# Nanobody changes against a Hyphomicrobiales CMP/dCMP-type deaminase

The target was a CMP/dCMP-type deaminase domain-containing protein from Hyphomicrobiales.

Target sequence: MTIDELMDRARAVAEESPNRVRKVGCAMRAANGETLSGSNTFPRGVRDTEERHAGDGRFIWMEHAERGVLLAAARRGLCTEGATMATTLYPCIDCARAIVGAGVTHLITPEPDFSEPSWGEAFRISRVILDEGGVRFTAHASATLAPLAPVAPAPKLYDLR

Starting nanobody, numbered sequentially along the chain: DVQLQASGGGSVQAGGSLRLSCVASQNVFEIVSMGWYRQVPGSQRERVALINEVGEHTAGSVEGRFTISRDNAKNSIYLQMNNLKPEDSAVYYCRALLSKKYWGQGTQVTVSS

Predicted structure:
């Protein structure tokens, strides 16, 4: 599976996200050639209710596409060391740590906007984590997926001392 | 090319149950995800349930009443629909995702009060 095919799959699964604000897709090819893909969604068995979409609910109740795919690999007994991952949006700080910690070695995303007021600083920190973790980056030519509704800032991390 | 055959629709009274089935012509190993969508005339299709290797999701409007399941040996997915309400009346379509989206022809569900 080529980089373009992997990104196409990530874009296709993004449409399956129940997130009403921003739909994100992820496709990962393990070193053994097996692939897993998924979107940002509720973890298995966690209920999708109206109140969980209100306010900050999408940050509280839904898992990110990247972490969901890595956790699915763990449940399946699929080794993630040396994997290639494509996502439709540059990873947040938490997912950047998970990508590095899982031994993913190649990340493909649309070019991140480091100047974006809501997410740009988080993306700069994610880049530092990914670079120090030795994750090779390839910017994919496809445009960044537009949000379905105005994007509120993610809850900020407290106490980063 | 994937062909999808949906079945199991029909008419029931409110509070009743139906089980929809969808059989895919292609090996389930190659299918990224499968799902159930529904459409009332004049509206866009809305997703009701989804299943893939990562997990399963059911739309909030049918949470607790509908359950999606998969049988890989039969290349099939199912939608168990319990405690049906008149607002659940629609044409239900199964969909498979591979390199692109593939749709079945749909099956009518009619719930009378």
């Amino acid at each position: 599976m080529t980089i373009d095919e992997l990104m196409d799959r990530a874009r296709a699964v993004a449409e399956e996200s129940p997130n009403r604000v921003r739909k994100v897709g992820c496709a990962m090819r393990a070193a053994n050639g097996e692939t897993l893909s998924g979107s940002n969604t509720f973890p298995r068995g966690v209920r999708d209710t109206e109140e969980r979409h209100a306010g900050d609910g999408r940050f509280i109740w839904m898992e990110h596409a990247e972490r969901g795919v890595l956790l699915a690999a763990a449940r399946r007994g699929l080794c993630t060391e040396g994997a290639t991952m494509a996502t439709t949006l540059y990873p947040c700080i938490d997912c950047a740590r998970a990508i590095v910690g899982a031994g993913v070695t190649h990340l493909i995303t649309p070019e991140p906007d480091f100047s974006e007021p809501s997410w740009g600083e988080a993306f700069r920190i994610s880049r530092v984590i990914l670079d120090e973790g030795g994750v090779r980056f390839t910017a994919h030519a496809s445009a960044t997926l537009a949000p379905l509704a105005p994007v509120a800032p993610a809850p900020k991390l407290y106490d980063l001392r | 090319d994937v062909q999808l055959q949906a079945s199991g629709g029909g008419s029931v009274q409110a509070g009743g149950s139906l089980r929809l089935s969808c059989v895919a012509s292609q090996n389930v190993f190659e299918i990224v995800s499968m799902g159930w969508y529904r459409q009332v005339p004049g509206s866009q299709r809305e997703r009701v349930a989804l299943i893939n290797e990562v997990g399963e999701h059911t739309a909030g409007s049918v949470e607790g009443r509908f359950t999606i399941s998969r049988d890989n040996a039969k290349n099939s997915i199912y939608l168990q629909m319990n405690n049906l309400k008149p607002e659940d009346s629609a044409v239900y379509y199964c969909r498979a995702l591979l390199s692109k989206k593939y749709w079945g022809q749909g099956t009518q569900v009619t719930v009378s009060s």

All structures here were predicted, and every binding outcome came from scoring their interfaces, not from measurement.

## H57P

The first mutant put proline in place of H57, a nanobody CDR2 residue that lightly brushed target P18, T41 and F42. It was far inferior by the score, and the starting design remained the reference. The model could not place the mutant on the target with confidence. Proline lacks histidine's hydrogen-bonding groups and constrains the backbone, and either could have unsettled this region.

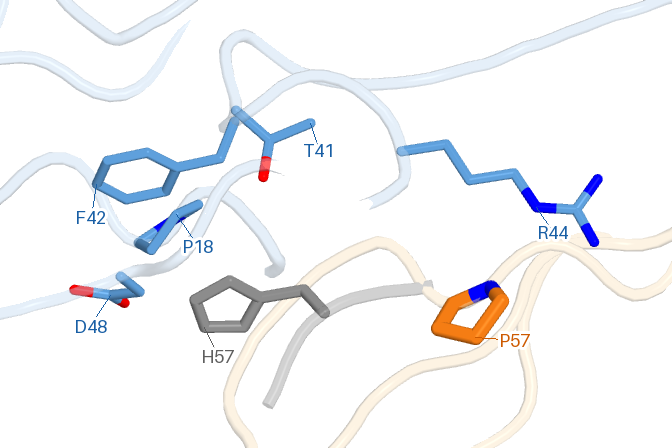
H57P laid onto the earlier design's pose near target P18, T41, F42, R44 and D48, with the old side chain gray, the new one orange and target residues blue. These views use one predicted model apiece and draw its polar contacts as dashes; a bond that most other predictions lack is treated as absent in the text.

## H57I

The same histidine, at the edge of target P18, T41 and F42, was changed to isoleucine. This mutant underperformed badly in silico and was dropped. It too had no reliable docking position. Isoleucine and proline are both nonpolar, which suggested that the position needed a polar side chain, although their restricted backbone preferences could also have mattered.

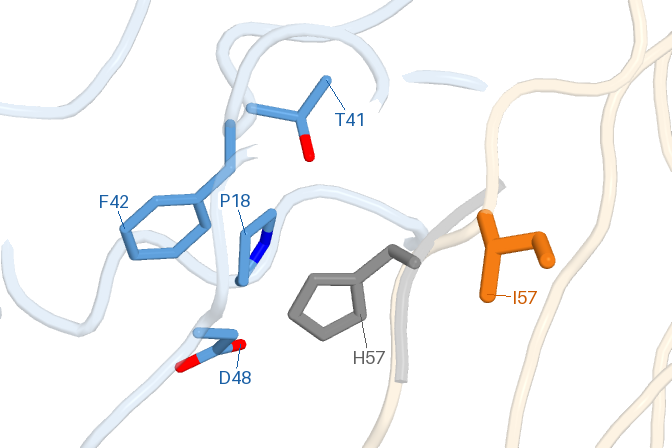
H57I with target P18, T41, F42 and D48.

## G55N

Nanobody G55, in CDR2, had no consistent contact with the target. With asparagine there, the mutant was predicted to bind more tightly and became the reference. N55 hydrogen-bonded to the backbone of target F42 and rested against target R44, while a salt bridge from nanobody E63 to target R47 disappeared. A short amide suits the exposed backbone of a loop, and this new attachment probably outweighed the lost charge pair.

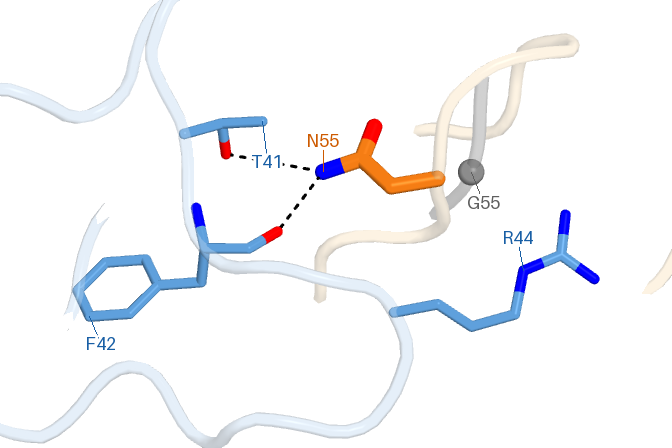
G55N with target T41, F42 and R44.

## E30D/L50P

This mutant shortened E30, a nanobody CDR1 residue with no regular target contact, to aspartate and replaced L50, which lay against target E16, with proline. By the model it was much less likely to bind, and neither change was kept. No dependable complex emerged. Proline was the more natural suspect, since it would remove the leucine contact and could disrupt the strand leading into CDR2, but the two changes were not separated.

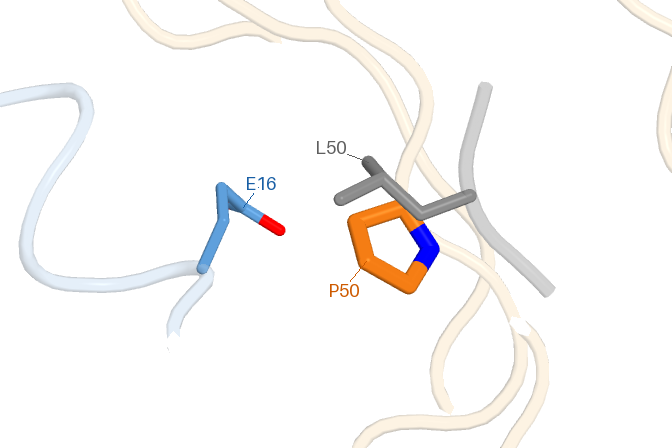
L50P, from E30D/L50P, with target E16.

## S33R/N55S

Nanobody S33, in CDR1, hydrogen-bonded to target E16, and N55 held the F42 backbone and the side of R44 on the target. Changing them to arginine and serine gave a mutant far inferior by the score, so the G55N reference stood. The model found no convincing way to dock it. Arginine can pair with glutamate but may have been too long for a space that fitted serine, while S55 may have been too short to reach F42. Either change could have been responsible.

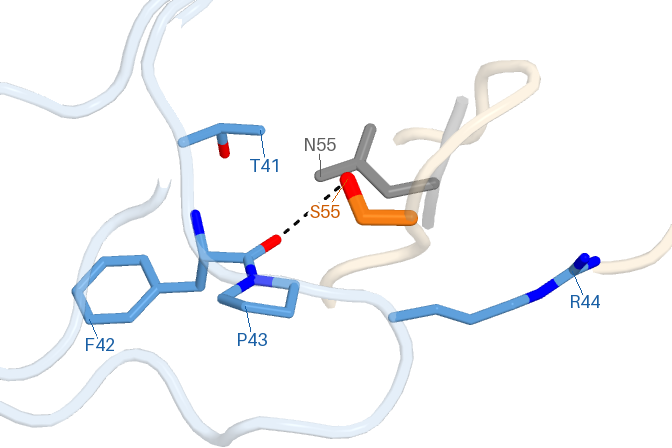
N55S, from S33R/N55S, with target T41, F42, P43 and R44.

## I31M/H57Q

Nanobody I31, in CDR1, had no lasting target contact, whereas H57 in the current reference touched target P18 and D48 and hydrogen-bonded to D48. They became methionine and glutamine. The mutant outperformed the reference in silico, and both changes were carried forward.

M31 stayed clear of the target, and Q57 formed a hydrogen bond to the backbone of target E16. The backbone of nanobody E53 gained a hydrogen bond to target R44, while nanobody V54 lost its packing with target A72, and nanobody E63 its packing with target R47. A flexible polar residue at 57 fitted the earlier results with proline and isoleucine, though a contribution from M31 could not be excluded.

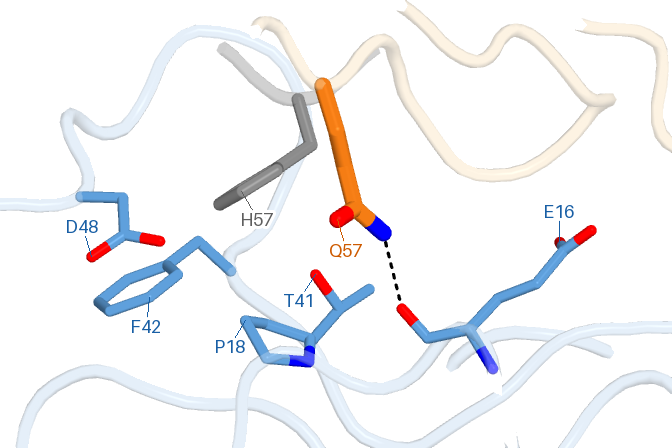
H57Q, from I31M/H57Q, with target E16, P18, T41, F42 and D48.

## L97I

In CDR3, nanobody L97 sat against A12 and E16 on a target helix. Its isoleucine mutant was predicted to bind more weakly and was set aside. I97 reached the same residues, so the contacts did not explain the decline. Isoleucine branches closer to the backbone than leucine and may have fitted the helix surface less comfortably.

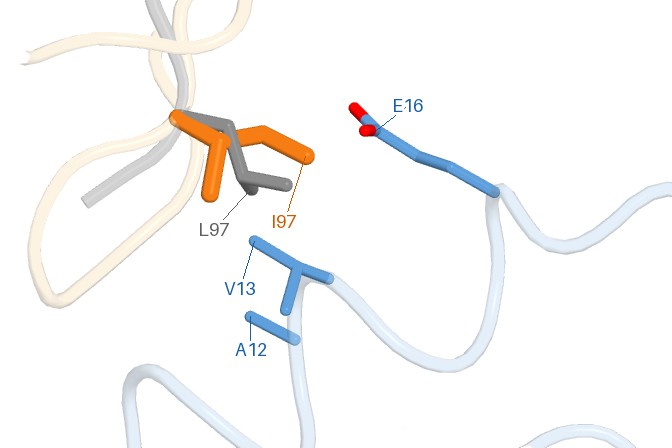
L97I with target A12, V13 and E16.

## L98F

The neighboring nanobody residue, L98, leaned on target R9 and was changed to phenylalanine. The mutant was about level with the reference by the score and was not adopted. F98 only grazed R9. An aromatic ring can stack on arginine's charged group, but so light a contact apparently offered no advantage.

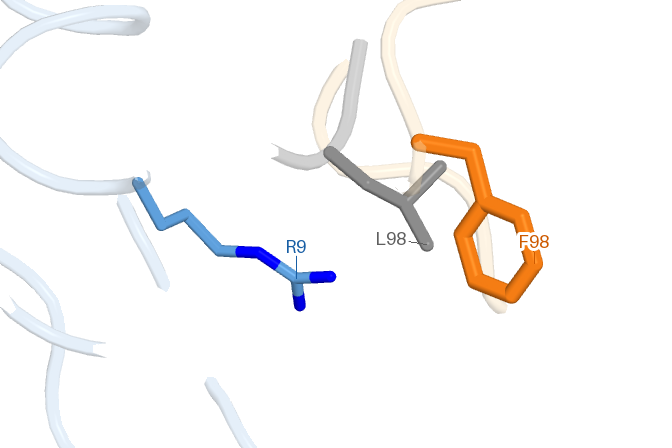
L98F with target R9.

## N52I

Nanobody N52, in CDR2, hydrogen-bonded through its backbone to target R44. Replacing it with isoleucine made the mutant much less likely to bind, by the model, and N52 was retained.

The nanobody shifted on the target, with I52 settling against target V13 and E16. Nanobody S33 and R47 gained packing and a salt bridge, respectively, with target E16, and nanobody G60 made a backbone-to-backbone hydrogen bond with target D48. However, nanobody E53 lost its bond to target R44, and N55 lost its bonds to target T41 and F42. The hydrophobic side chain seemed to draw CDR2 toward the helix at the cost of its more valuable hold on the target loop.

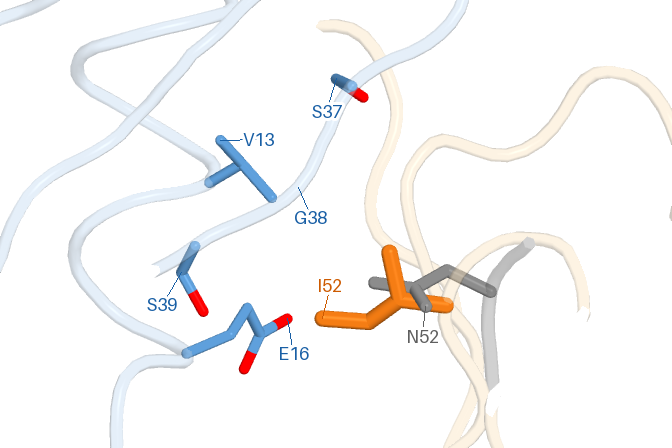
N52I with target V13, E16, S37, G38 and S39.

## L50Y

Nanobody L50, still in contact with target E16, was changed on its own to tyrosine. The mutant underperformed by a wide margin in silico and was discarded. Y50 hydrogen-bonded to target T41, but the bonds from nanobody E53 to target R44 and from nanobody Q57 to the target E16 backbone were lost. The larger ring probably disturbed its CDR2 neighbors. Together with the proline-containing mutant, this suggested that leucine's shape suited the space beside E16.

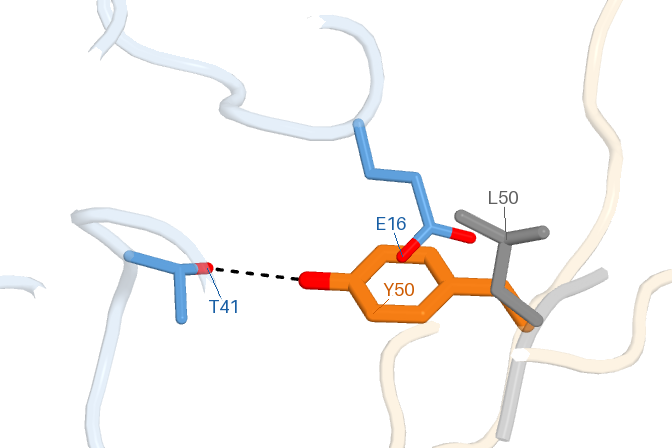
L50Y with target E16 and T41.

## V54I

Nanobody V54, in CDR2, loosely skirted target S37, G38, T41, R44, G68, V69 and A72. Lengthening it to isoleucine gave a mutant superior by the score, which became the new reference. I54 made firm contact with G38 on a target strand and V69 on a target helix. Glycine leaves room on a strand's surface and valine offers a nonpolar partner, so the extra carbon likely filled a gap that V54 had left open.

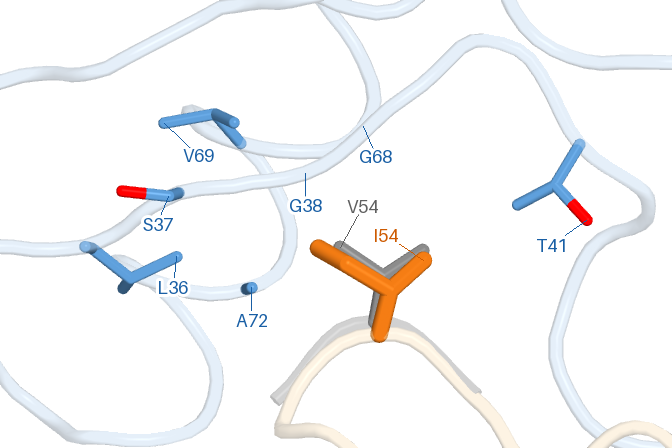
V54I with target L36, S37, G38, T41, G68, V69 and A72.

## S99K

Nanobody S99, a CDR3 residue without a persistent target contact, became lysine. Predicted binding was essentially unchanged, and serine stayed. K99 found no stable partner on the target either. Nanobody Q57 traded its bond to the target E16 backbone for one to target T41, and contacts from nanobody V32 to target V13 and from nanobody N52 to target R44 dropped out. These rearrangements had no evident net effect.

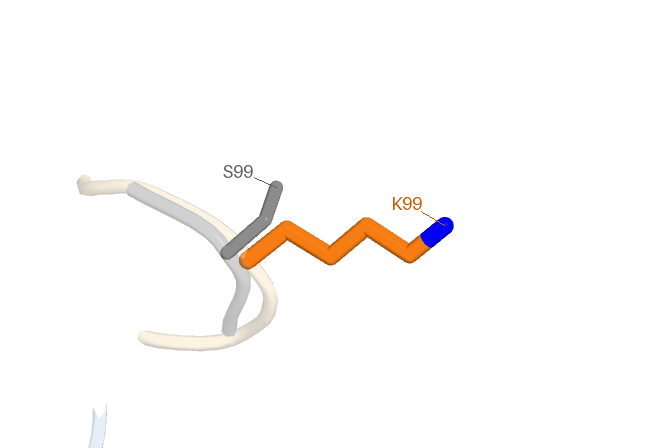
S99K, with no target residue close enough to be drawn.

## L97I in the V54I background

The isoleucine change was repeated on the reference that now carried I54, where nanobody L97 still lay against target A12 and E16. This time the mutant was predicted to bind much more weakly, and leucine was kept.

I97 touched target A12, V13 and E16. Nanobody N52 gained a hydrogen bond to target E16, and the L98 backbone gained one to target R9. In exchange, nanobody V32 lost target V13, nanobody R47 lost its packing with target E16, and the N52 backbone released target R44. Declines in both backgrounds pointed to a preference for leucine's shape that new contacts could not offset.

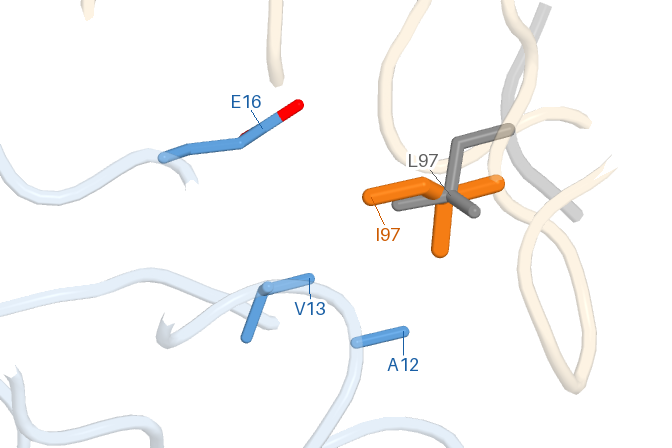
L97I in the V54I background, with target A12, V13 and E16.

## L98W

Nanobody L98, by now only just reaching target R9, was changed to tryptophan. The mutant performed much like the reference in silico and was not carried forward. W98 remained in marginal contact with R9, and nanobody Q57 picked up a contact with target P18. As with phenylalanine, the result suggested a peripheral position that accepted bulk without benefiting from it.

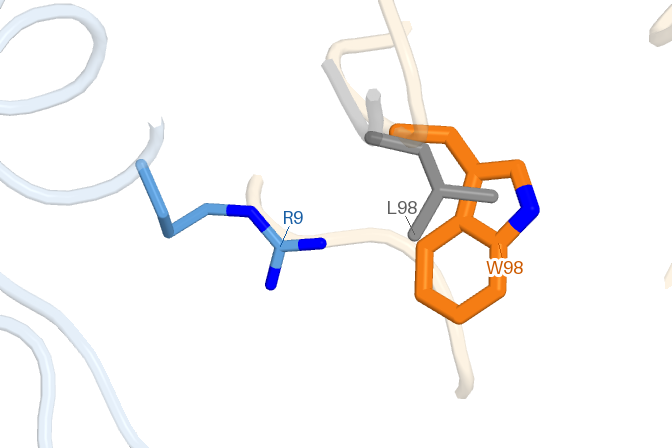
L98W with target R9.

## T58Y

Nanobody T58, in CDR2, had no sustained contact with the target and was replaced by tyrosine. By the model the mutant was more likely to bind, and it became the reference. Y58 did not engage the target either. Nanobody E53 gained packing against target R76, while nanobody R47 lost both its packing with target E16 and its hydrogen bond to that residue's backbone. Tyrosine may have adjusted how CDR2 sat, but the contacts gave no direct explanation.

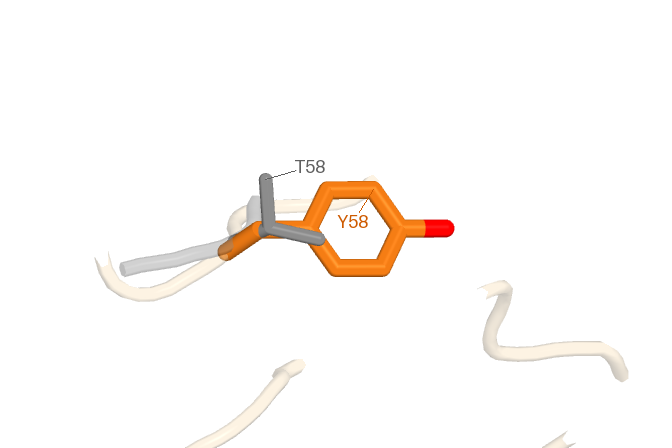
T58Y, with no target residue close enough to be drawn.

## The I31M/V54I/G55N/H57Q/T58Y design

The best design combined I31M, V54I, G55N, H57Q and T58Y. It was far superior to the starting nanobody by the score, and its interface was predicted with confidence.

Final sequence: DVQLQASGGGSVQAGGSLRLSCVASQNVFEMVSMGWYRQVPGSQRERVALINEINEQYAGSVEGRFTISRDNAKNSIYLQMNNLKPEDSAVYYCRALLSKKYWGQGTQVTVSS

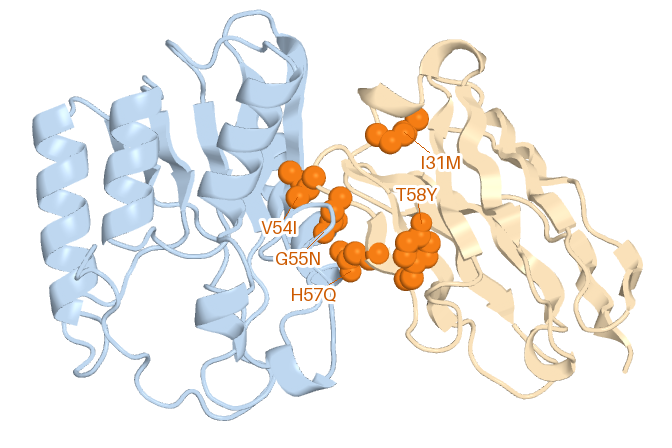
The whole final complex, with the target pale blue, the nanobody pale orange and the side chains that differ from the start as orange spheres.

## What the predictions favored on this target

The predictions favored a nanobody that held both the target helix around E16 and the target loop from T41 to R44. Around E16, nanobody S33 supplied a hydrogen bond, R95 a salt bridge and Q57 a bond to the backbone, with L50 and L97 alongside. Nanobody L97 also covered target A12, V32 covered target R9, V13 and S37, and S99 rested on target D8. Leucine was preferred at 50 and 97, and a polar residue appeared to suit 57.

At the target loop, the model favored a largely polar CDR2. Nanobody N55 bonded to target T41 and the F42 backbone, and the N52 and E53 backbones bonded to target R44. The acidic nanobody residues E56 and E53 paired with target R44 and R76, respectively, although neither was varied. Added nonpolar bulk paid off at 54, where isoleucine met target G38 and V69. Tyrosine at 58 helped without a direct contact, and the role of M31 remained unresolved.

The predictions argued against proline or isoleucine at 57, isoleucine at 52 or 97, tyrosine at 50, and the pairs E30D/L50P and S33R/N55S. Aromatics at 98 and lysine at 99 brought no predicted gain. New contacts were a poor trade whenever they came with the loss of CDR2's hydrogen bonds to the T41 to R44 loop.